# A minibinder on the helical face of a Cyberlindnera protein

The binder covered a mostly helical surface on its target, a dsRNA-binding domain-like protein from Cyberlindnera. A long, lysine-bearing helix ran through the site, with a loop at one end and a second helix near the other. All structures and binding outcomes described here were computed, and none was measured.

Target sequence: MEGGGGGEDQGPWNTTLFPDVEQLELLLEGDWCDRPASTWAIKKSGTLQAKVEAFTREHAHRRPKFVSRVEVPFNKLISFANESFGHDGWSTEVVDIKVLRAQSTGDGDCERHSLAVETTVRVTLKDGTHHSGTGLGVSENLPQKSMAFSKAKKEAITDGIKNCIRGFGELVLAHEEKLRKGYYTEGGLFD

Starting binder, 64 residues: SMTSEELDDKVYELLSELYDLDPKESKKLFKFFNRMWLINNGLLPIEDYEWVVERIEKAIKEAQ

Here is the predicted structure of the unmutated complex.
């Protein structure tokens, strides 16, 4: 009775199914891999994607024609996320940091340091929906190793967050494709 | 105007330039910049980036 979701919060998996533990394990593992985001997450990610597209469209006419893509600045992307999810509706976490390359040249006071850093960042929405992404940052020829690491790490974190936020747009596209293909049955809508 | 990413690049460029003139001041301003960045959870406002740039530019001018 205490197990498995009596009470108020009955997601689609709260269904009356189950009694076979072995079947439940297989179902849960597969279902997690294929579960759609909640309706709230899809709606808010759609709002975010619309803001990104509006910004891109507005600025495409101002950029030199040799630039093939309008890139959304980090501060604007954060603003769009706050507007779409709410300030308390999302969080970020740096899950991993790796130094991919480290090189120092010169000697003594002429030493210069270059680093490449990769991060893994997770963005989690208040409904538990999350997306992970990797980020890459580089620094070249800085006079202190700590400066080089600081620069590369900051860039990698920023890049990772941007990639995670863009991943919610992909969530919307994947959801729309599944609806078009009829992946959801009348009684089987997943949240 | 410059993005926060462009300003961040500018800060490190200026810190490197200052290091060649006054490495002690460069290290000091680098620590100050890092503290600001951390206190703001990596979301340093544009005006604060601009203020850091101005501080380093002033230090370069004084070191010349």
């Amino acid at each position: 009775m205490e197990g498995g979701g009596g009470g108020e919060d009955q997601g689609p998996w709260n269904t009356t199914l189950f009694p076979d533990v072995e079947q439940l394990e297989l179902l849960l593992e597969g279902d997690w891999c294929d579960r759609p985001a909640s309706t709230w997450a899809i709606k808010k990610s759609g709002t975010l994607q619309a803001k990104v597209e509006a910004f891109t469209r507005e600025h495409a006419h101002r950029r030199p024609k040799f630039v093939s893509r309008v890139e959304v600045p980090f501060n604007k992307l954060i603003s769009f996320a706050n507007e779409s999810f709410g300030h308390d509706g999302w969080s970020t976490e740096v899950v991993d940091i790796k130094v991919l390359r480290a090189q120092s040249t010169g000697d003594g006071d002429c030493e210069r340091h270059s680093l490449a850093v990769e991060t893994t960042v997770r963005v989690t929405l208040k409904d538990g929906t999350h997306h992970s992404g990797t980020g890459l940052g580089v620094s070249e020829n800085l006079p202190q190793k700590s400066m080089a690491f600081s620069k590369a790490k900051k860039e990698a974190i920023t890049d990772g967050i941007k990639n995670c936020i863009r991943g919610f747009g992909e969530l919307v596209l994947a959801h729309e494709e599944k609806l078009r293909k009829g992946y959801y049955t009348e009684g089987g809508l997943f949240d | 105007s410059m993005t926060s990413e462009e300003l961040d690049d500018k800060v490190y460029e200026l810190l490197s330039e200052l290091y060649d003139l006054d490495p002690k001041e460069s290290k000091k301003l680098f620590k100050f910049f890092n503290r600001m960045w951390l206190i703001n959870n990596g979301l340093l406002p544009i005006e604060d980036y601009e203020w850091v740039v101005e501080r380093i530019e002033k230090a370069i001018k004084e070191a010349q």

Each candidate made a single swap in the running best, which at first was the starting binder.

## The middle of the site

Tyr12Trp changed a residue in the binder's first helix that lay against target Leu142, Met147, Ser150 and Lys151 and hydrogen-bonded to Ser150 and Lys154. For this variant, predicted affinity fell sharply relative to the running best. No reliable bound arrangement emerged. Tryptophan is bulkier and lacks tyrosine's hydroxyl, so it probably could not reproduce the fit.

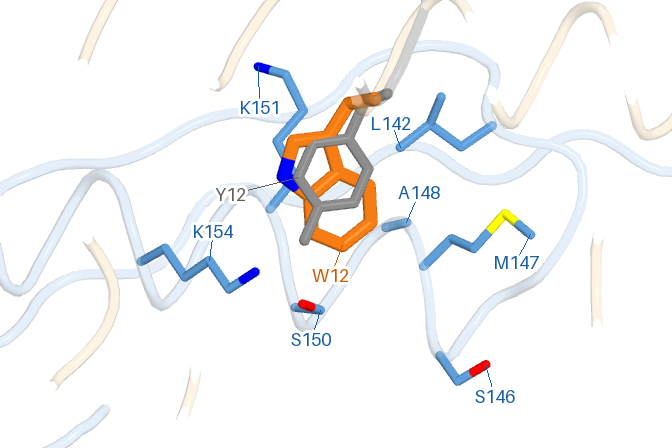
Tyr12Trp overlaid on the earlier pose near Met147, Ser150 and Lys154, with the old side chain gray, the new one orange and target residues blue. In every panel, a dashed line is a polar contact in that particular model; the discussion ignores those that don't recur across predictions.

Tyr12His put a smaller ring in place of the same tyrosine. Introducing it was predicted to weaken binding greatly, and the binder again had no dependable placement. Histidine can form hydrogen bonds but has a shorter reach. Together, the two swaps suggested that the site needed tyrosine's particular shape and polar tip.

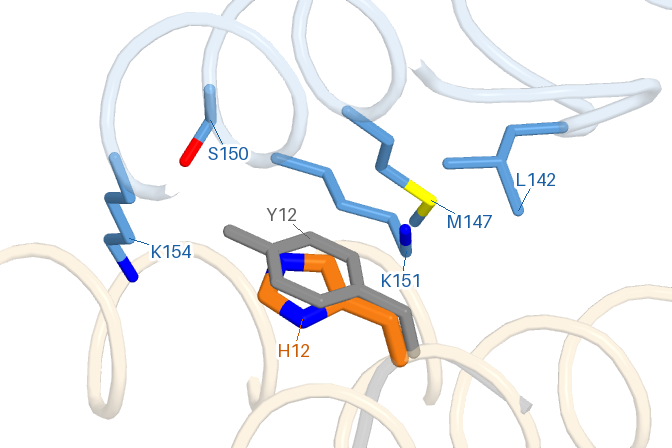
Tyr12His overlaid on the earlier pose beside target Met147, Ser150, Lys151 and Lys154.

Ser26Leu altered a residue in the binder's second helix that only grazed target Met147. Modelled binding after the swap was much reduced, and the complex was too uncertain to interpret. Leucine often suits a methionine neighbour, but there may have been too little room for it here.

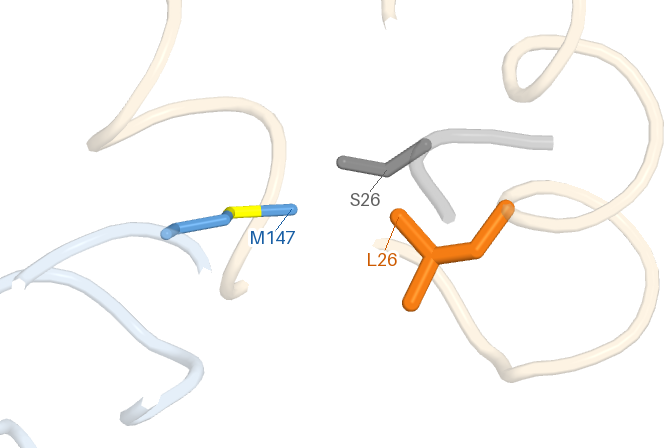
Ser26Leu overlaid on the earlier pose next to target Met147.

## Around the target's Phe74 and Lys154

Glu5Gln removed a charge near the start of the binder's first helix. The glutamate had rested on target Phe74, hydrogen-bonded to its backbone and formed a salt bridge with Lys162. Predicted affinity dropped steeply. The glutamine instead touched and hydrogen-bonded to target Glu155, while binder Asn34 lost its bond to Lys154. A neutral amide probably could not replace the carboxylate as an anchor between Phe74 and Lys162.

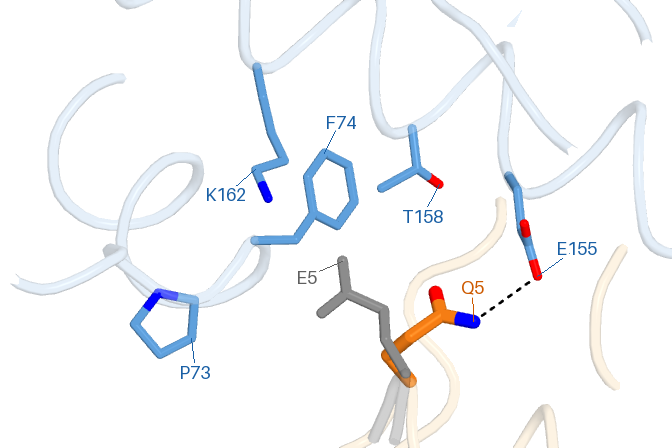
Glu5Gln with target Phe74, Glu155 and Lys162.

Trp37Phe shrank a ring in the binder's second helix that leaned on target Lys154. The swap was predicted to lower binding substantially, and it left no trustworthy pose. The broad indole may have covered the lysine's hydrocarbon stem in a way that a smaller ring could not.

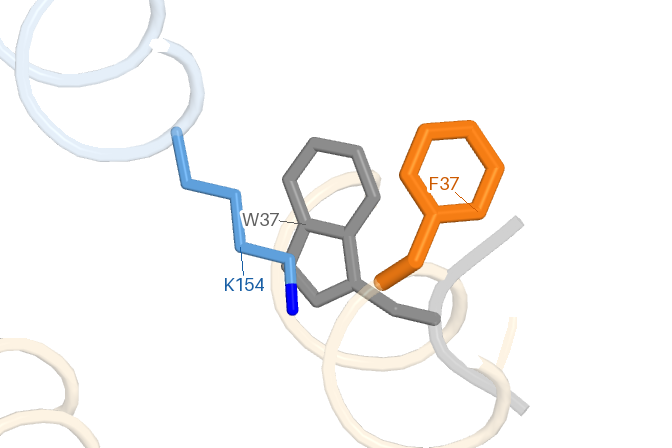
Trp37Phe overlaid on the earlier pose beside target Lys154.

Trp37Asp replaced that same ring over Lys154 with a short acid. Computed binding was far weaker than for the running best. Asp37 touched the lysine and formed a salt bridge with it, and binder Asp8 gained a bridge to it too. However, binder Thr3 left target Pro73, and binder Glu5 lost its hold on Phe74. As with phenylalanine, the missing indole surface was a likely cause, and charge pairing did not make up for it.

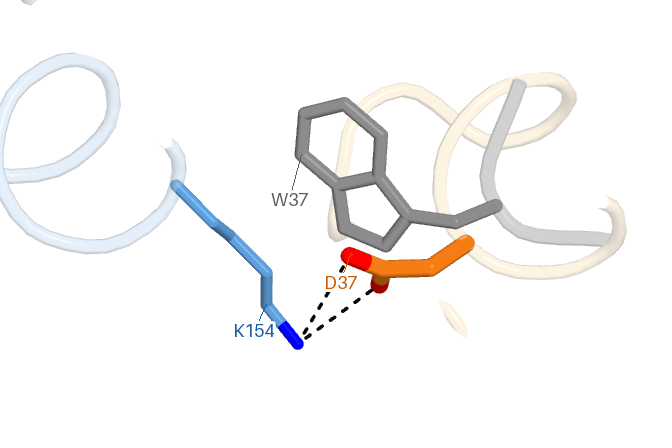
Trp37Asp and target Lys154.

Asp8Gln changed a first-helix residue that made only glancing contact with target Lys154. Predicted affinity rose, and this candidate became the running best. Gln8 settled against Lys154, as did binder Phe33, while binder Trp37 reached target Ile157. The longer, neutral side chain probably fitted better along the lysine, and it may also have eased repulsion from nearby target Glu155.

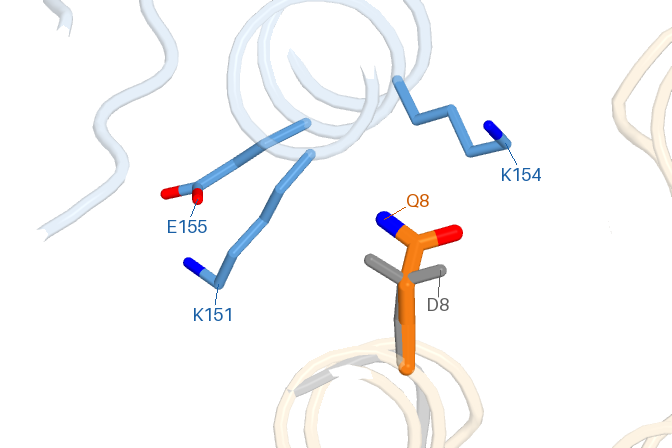
Asp8Gln near target Lys151, Lys154 and Glu155, with the old binder overlaid on the new pose.

Asn34Trp, made with Gln8 in place, exchanged a second-helix residue that hydrogen-bonded to target Ser150 and Lys154. Introducing it was predicted to cut binding severely. No convincing complex was obtained. The large ring probably crowded a spot suited to a compact amide and gave up its hydrogen bonds.

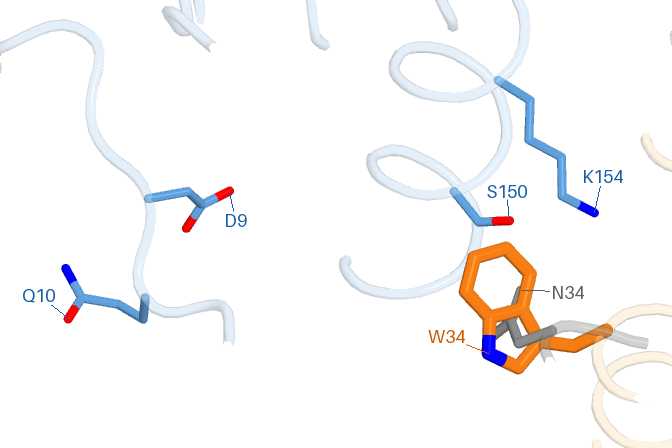
Asn34Trp with target Ser150, Lys154, Asp9 and Gln10.

## The edges of the site

Ile46His changed a residue in the binder's third helix that rested against target Asn75. Modelled binding was about the same, so the running best was kept. Histidine only brushed Asn75, which suggested that this peripheral contact contributed little.

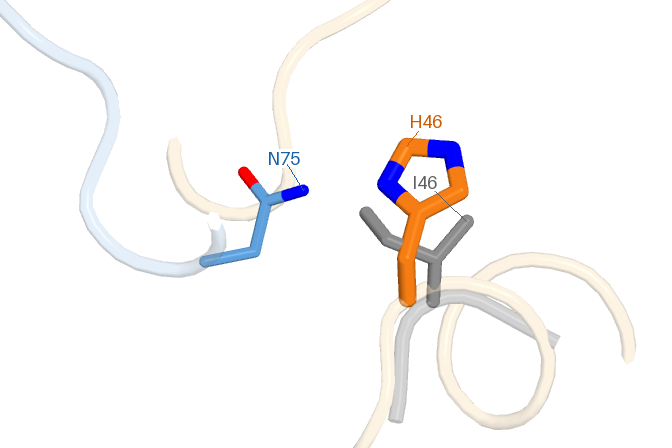
Ile46His beside target Asn75.

Ser16Phe enlarged a first-helix residue that sat against Pro143 in the target's loop. For this variant, predicted affinity fell a long way, and the binder's position became uncertain. Aromatic rings can stack well on proline, but a gap that held serine was probably too tight for phenylalanine.

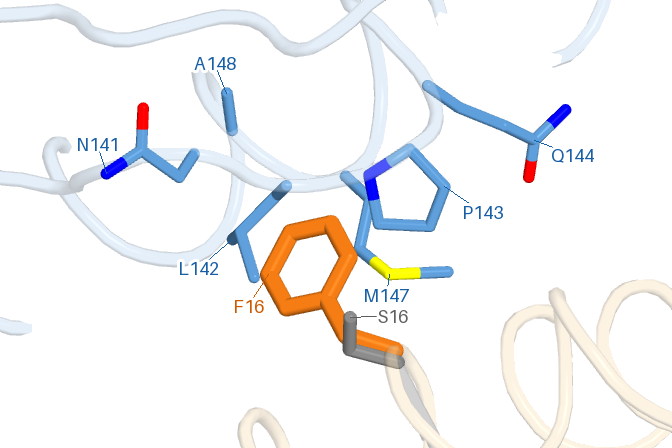
Ser16Phe overlaid on the earlier pose near target Leu142, Pro143, Gln144 and Met147.

Gly42Phe added a side chain at a binder loop position that had scarcely met target Phe74. The swap was predicted to leave binding essentially intact and was not carried forward. The ring found target Ile157. Any benefit from that hydrophobic contact may have been offset by the loss of glycine's freedom in the loop.

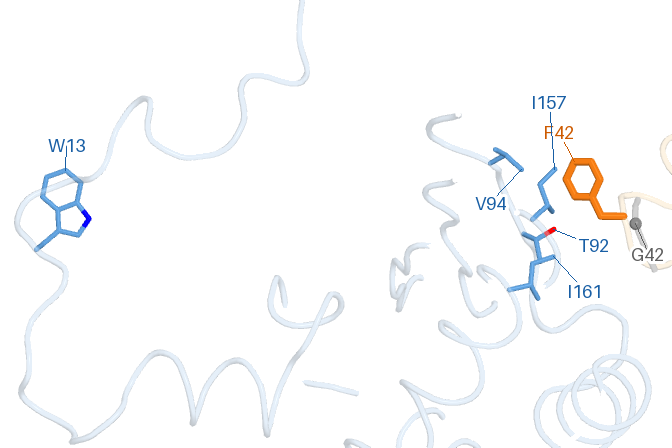
Gly42Phe with target Thr92, Val94, Ile157 and Ile161.

Leu38Asp placed an acid at a second-helix position that had no consistent contact with the target. Computed binding improved, and the candidate, carrying both Gln8 and Asp38, became the running best. Asp38 made no lasting contact either, although distant binder Ser4 now lay against target Phe74. The contacts did not explain the gain well, and a small shift in the binder's seating was only one possibility.

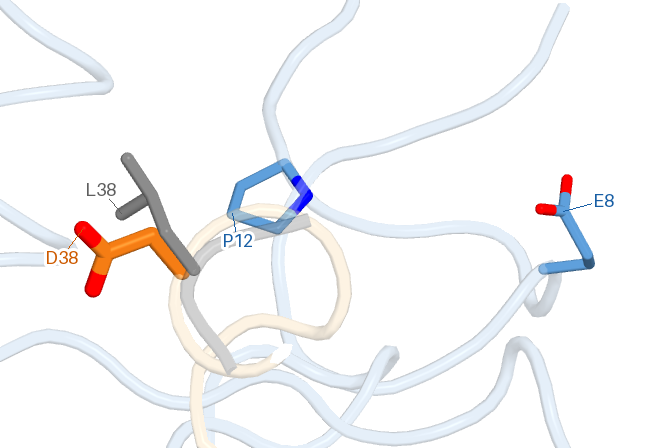
Leu38Asp with target Glu8 and Pro12.

## The Phe74 and Met147 patches

Ser4Tyr put a ring at the first-helix position that now touched target Phe74. Predicted affinity stayed level, and serine was retained. Tyr4 contacted both Phe74 and Asn75, and binder Gln8 gained a hydrogen bond to target Thr158. Meanwhile, binder Thr3, Glu5 and Gln8 lost their packing against Pro73, Phe74 and Lys154, respectively. The gains and losses apparently balanced.

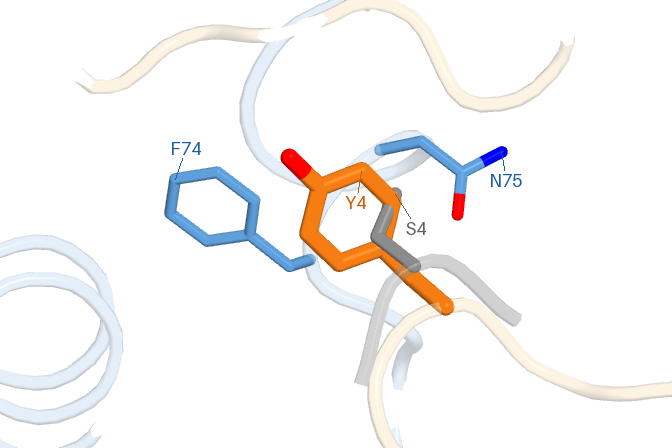
Ser4Tyr beside target Phe74 and Asn75.

Phe30Gly removed a second-helix ring that covered target Ser146, Met147 and Ser150. Introducing it was predicted to make little difference to binding, and the running best stood. Glycine kept no regular contact with the target, so the ring had probably contributed less than its footprint implied.

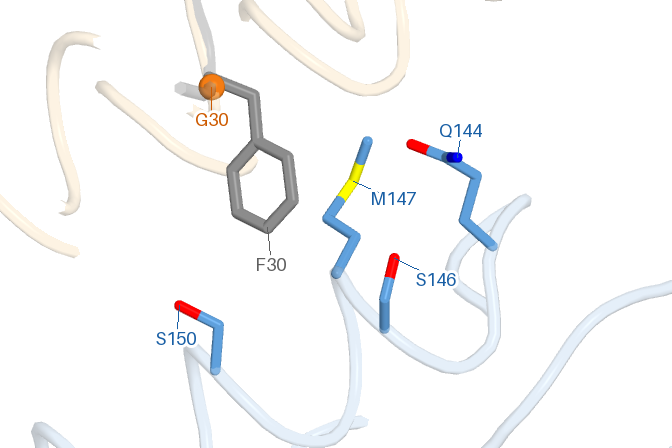
Phe30Gly with target Ser146, Met147 and Ser150.

Phe30Met set a flexible hydrophobic chain where the same ring had covered that patch. Modelled binding was again roughly unchanged, and the swap was not kept. Met30 touched Ser146 and Met147, and binder Tyr19 also came against Met147. Like the glycine result, this pointed to a tolerant position.

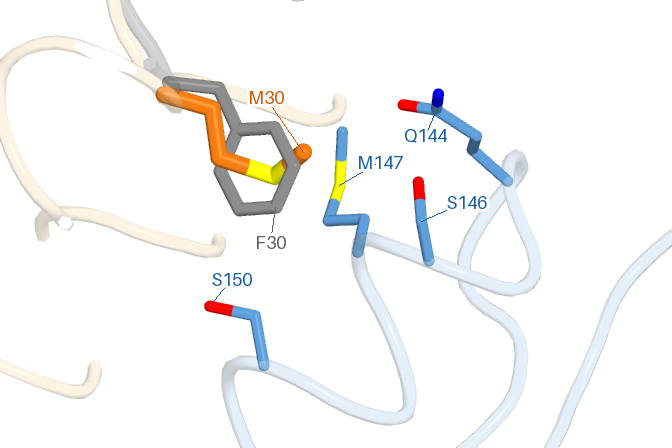
Phe30Met with target Gln144, Ser146, Met147 and Ser150.

Ser4Val replaced the serine beside target Phe74 with a small, branched hydrophobic residue. Predicted affinity held about steady, leaving the running best in place. Val4 reached Phe74 and Asn75, while binder Ile46 lost contact with Asn75. As with tyrosine, extra bulk here seemed to redistribute contacts without net benefit.

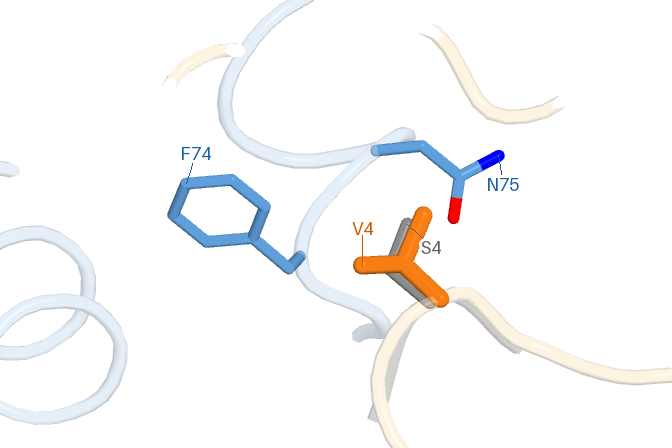
Ser4Val beside target Phe74 and Asn75.

## The resulting complex

The best design overall carried Asp8Gln and Leu38Asp. It was predicted to bind far better than the starting binder, and its interface was modelled with confidence.

Final binder: SMTSEELQDKVYELLSELYDLDPKESKKLFKFFNRMWDINNGLLPIEDYEWVVERIEKAIKEAQ

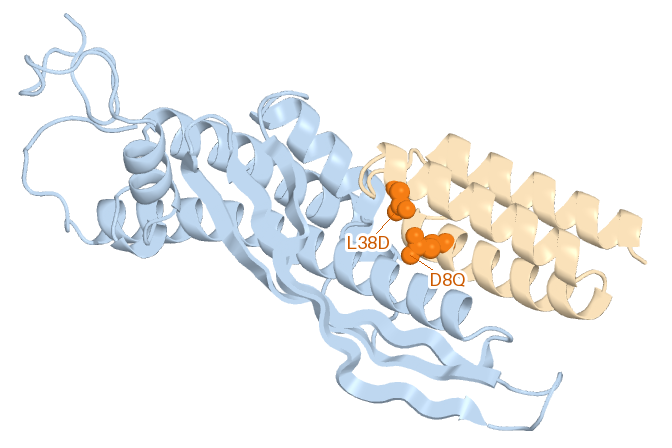
The whole final complex, with the target pale blue, the binder pale orange and the side chains that differ from the start as orange spheres.

## What the target wants from a binder

The predictions favored a closely fitted group of side chains around target Ser150 and Lys154. On the binder, this meant tyrosine at position 12 for packing and hydrogen bonds, a compact amide at 34, and tryptophan at 37 to cover Lys154 and reach Ile157. Glutamine was preferred to aspartate at 8. Glutamate at 5 appeared to secure one end of the interface through target Phe74 and Lys162. Aspartate was also favored over leucine at 38, for reasons that remained unclear.

Binder Asp9 and Asp20 formed salt bridges with target Lys151 and Arg112, and binder Leu43 nestled against target Phe74, Ile78 and Trp90, but these positions were never varied. Binder positions 4, 30, 42 and 46 tolerated the swaps tried without a clear predicted gain.

The predictions argued against adding bulk at binder positions 16, 26 and 34, substituting other rings at 12 or 37, neutralizing Glu5, or trading Trp37 for a salt bridge.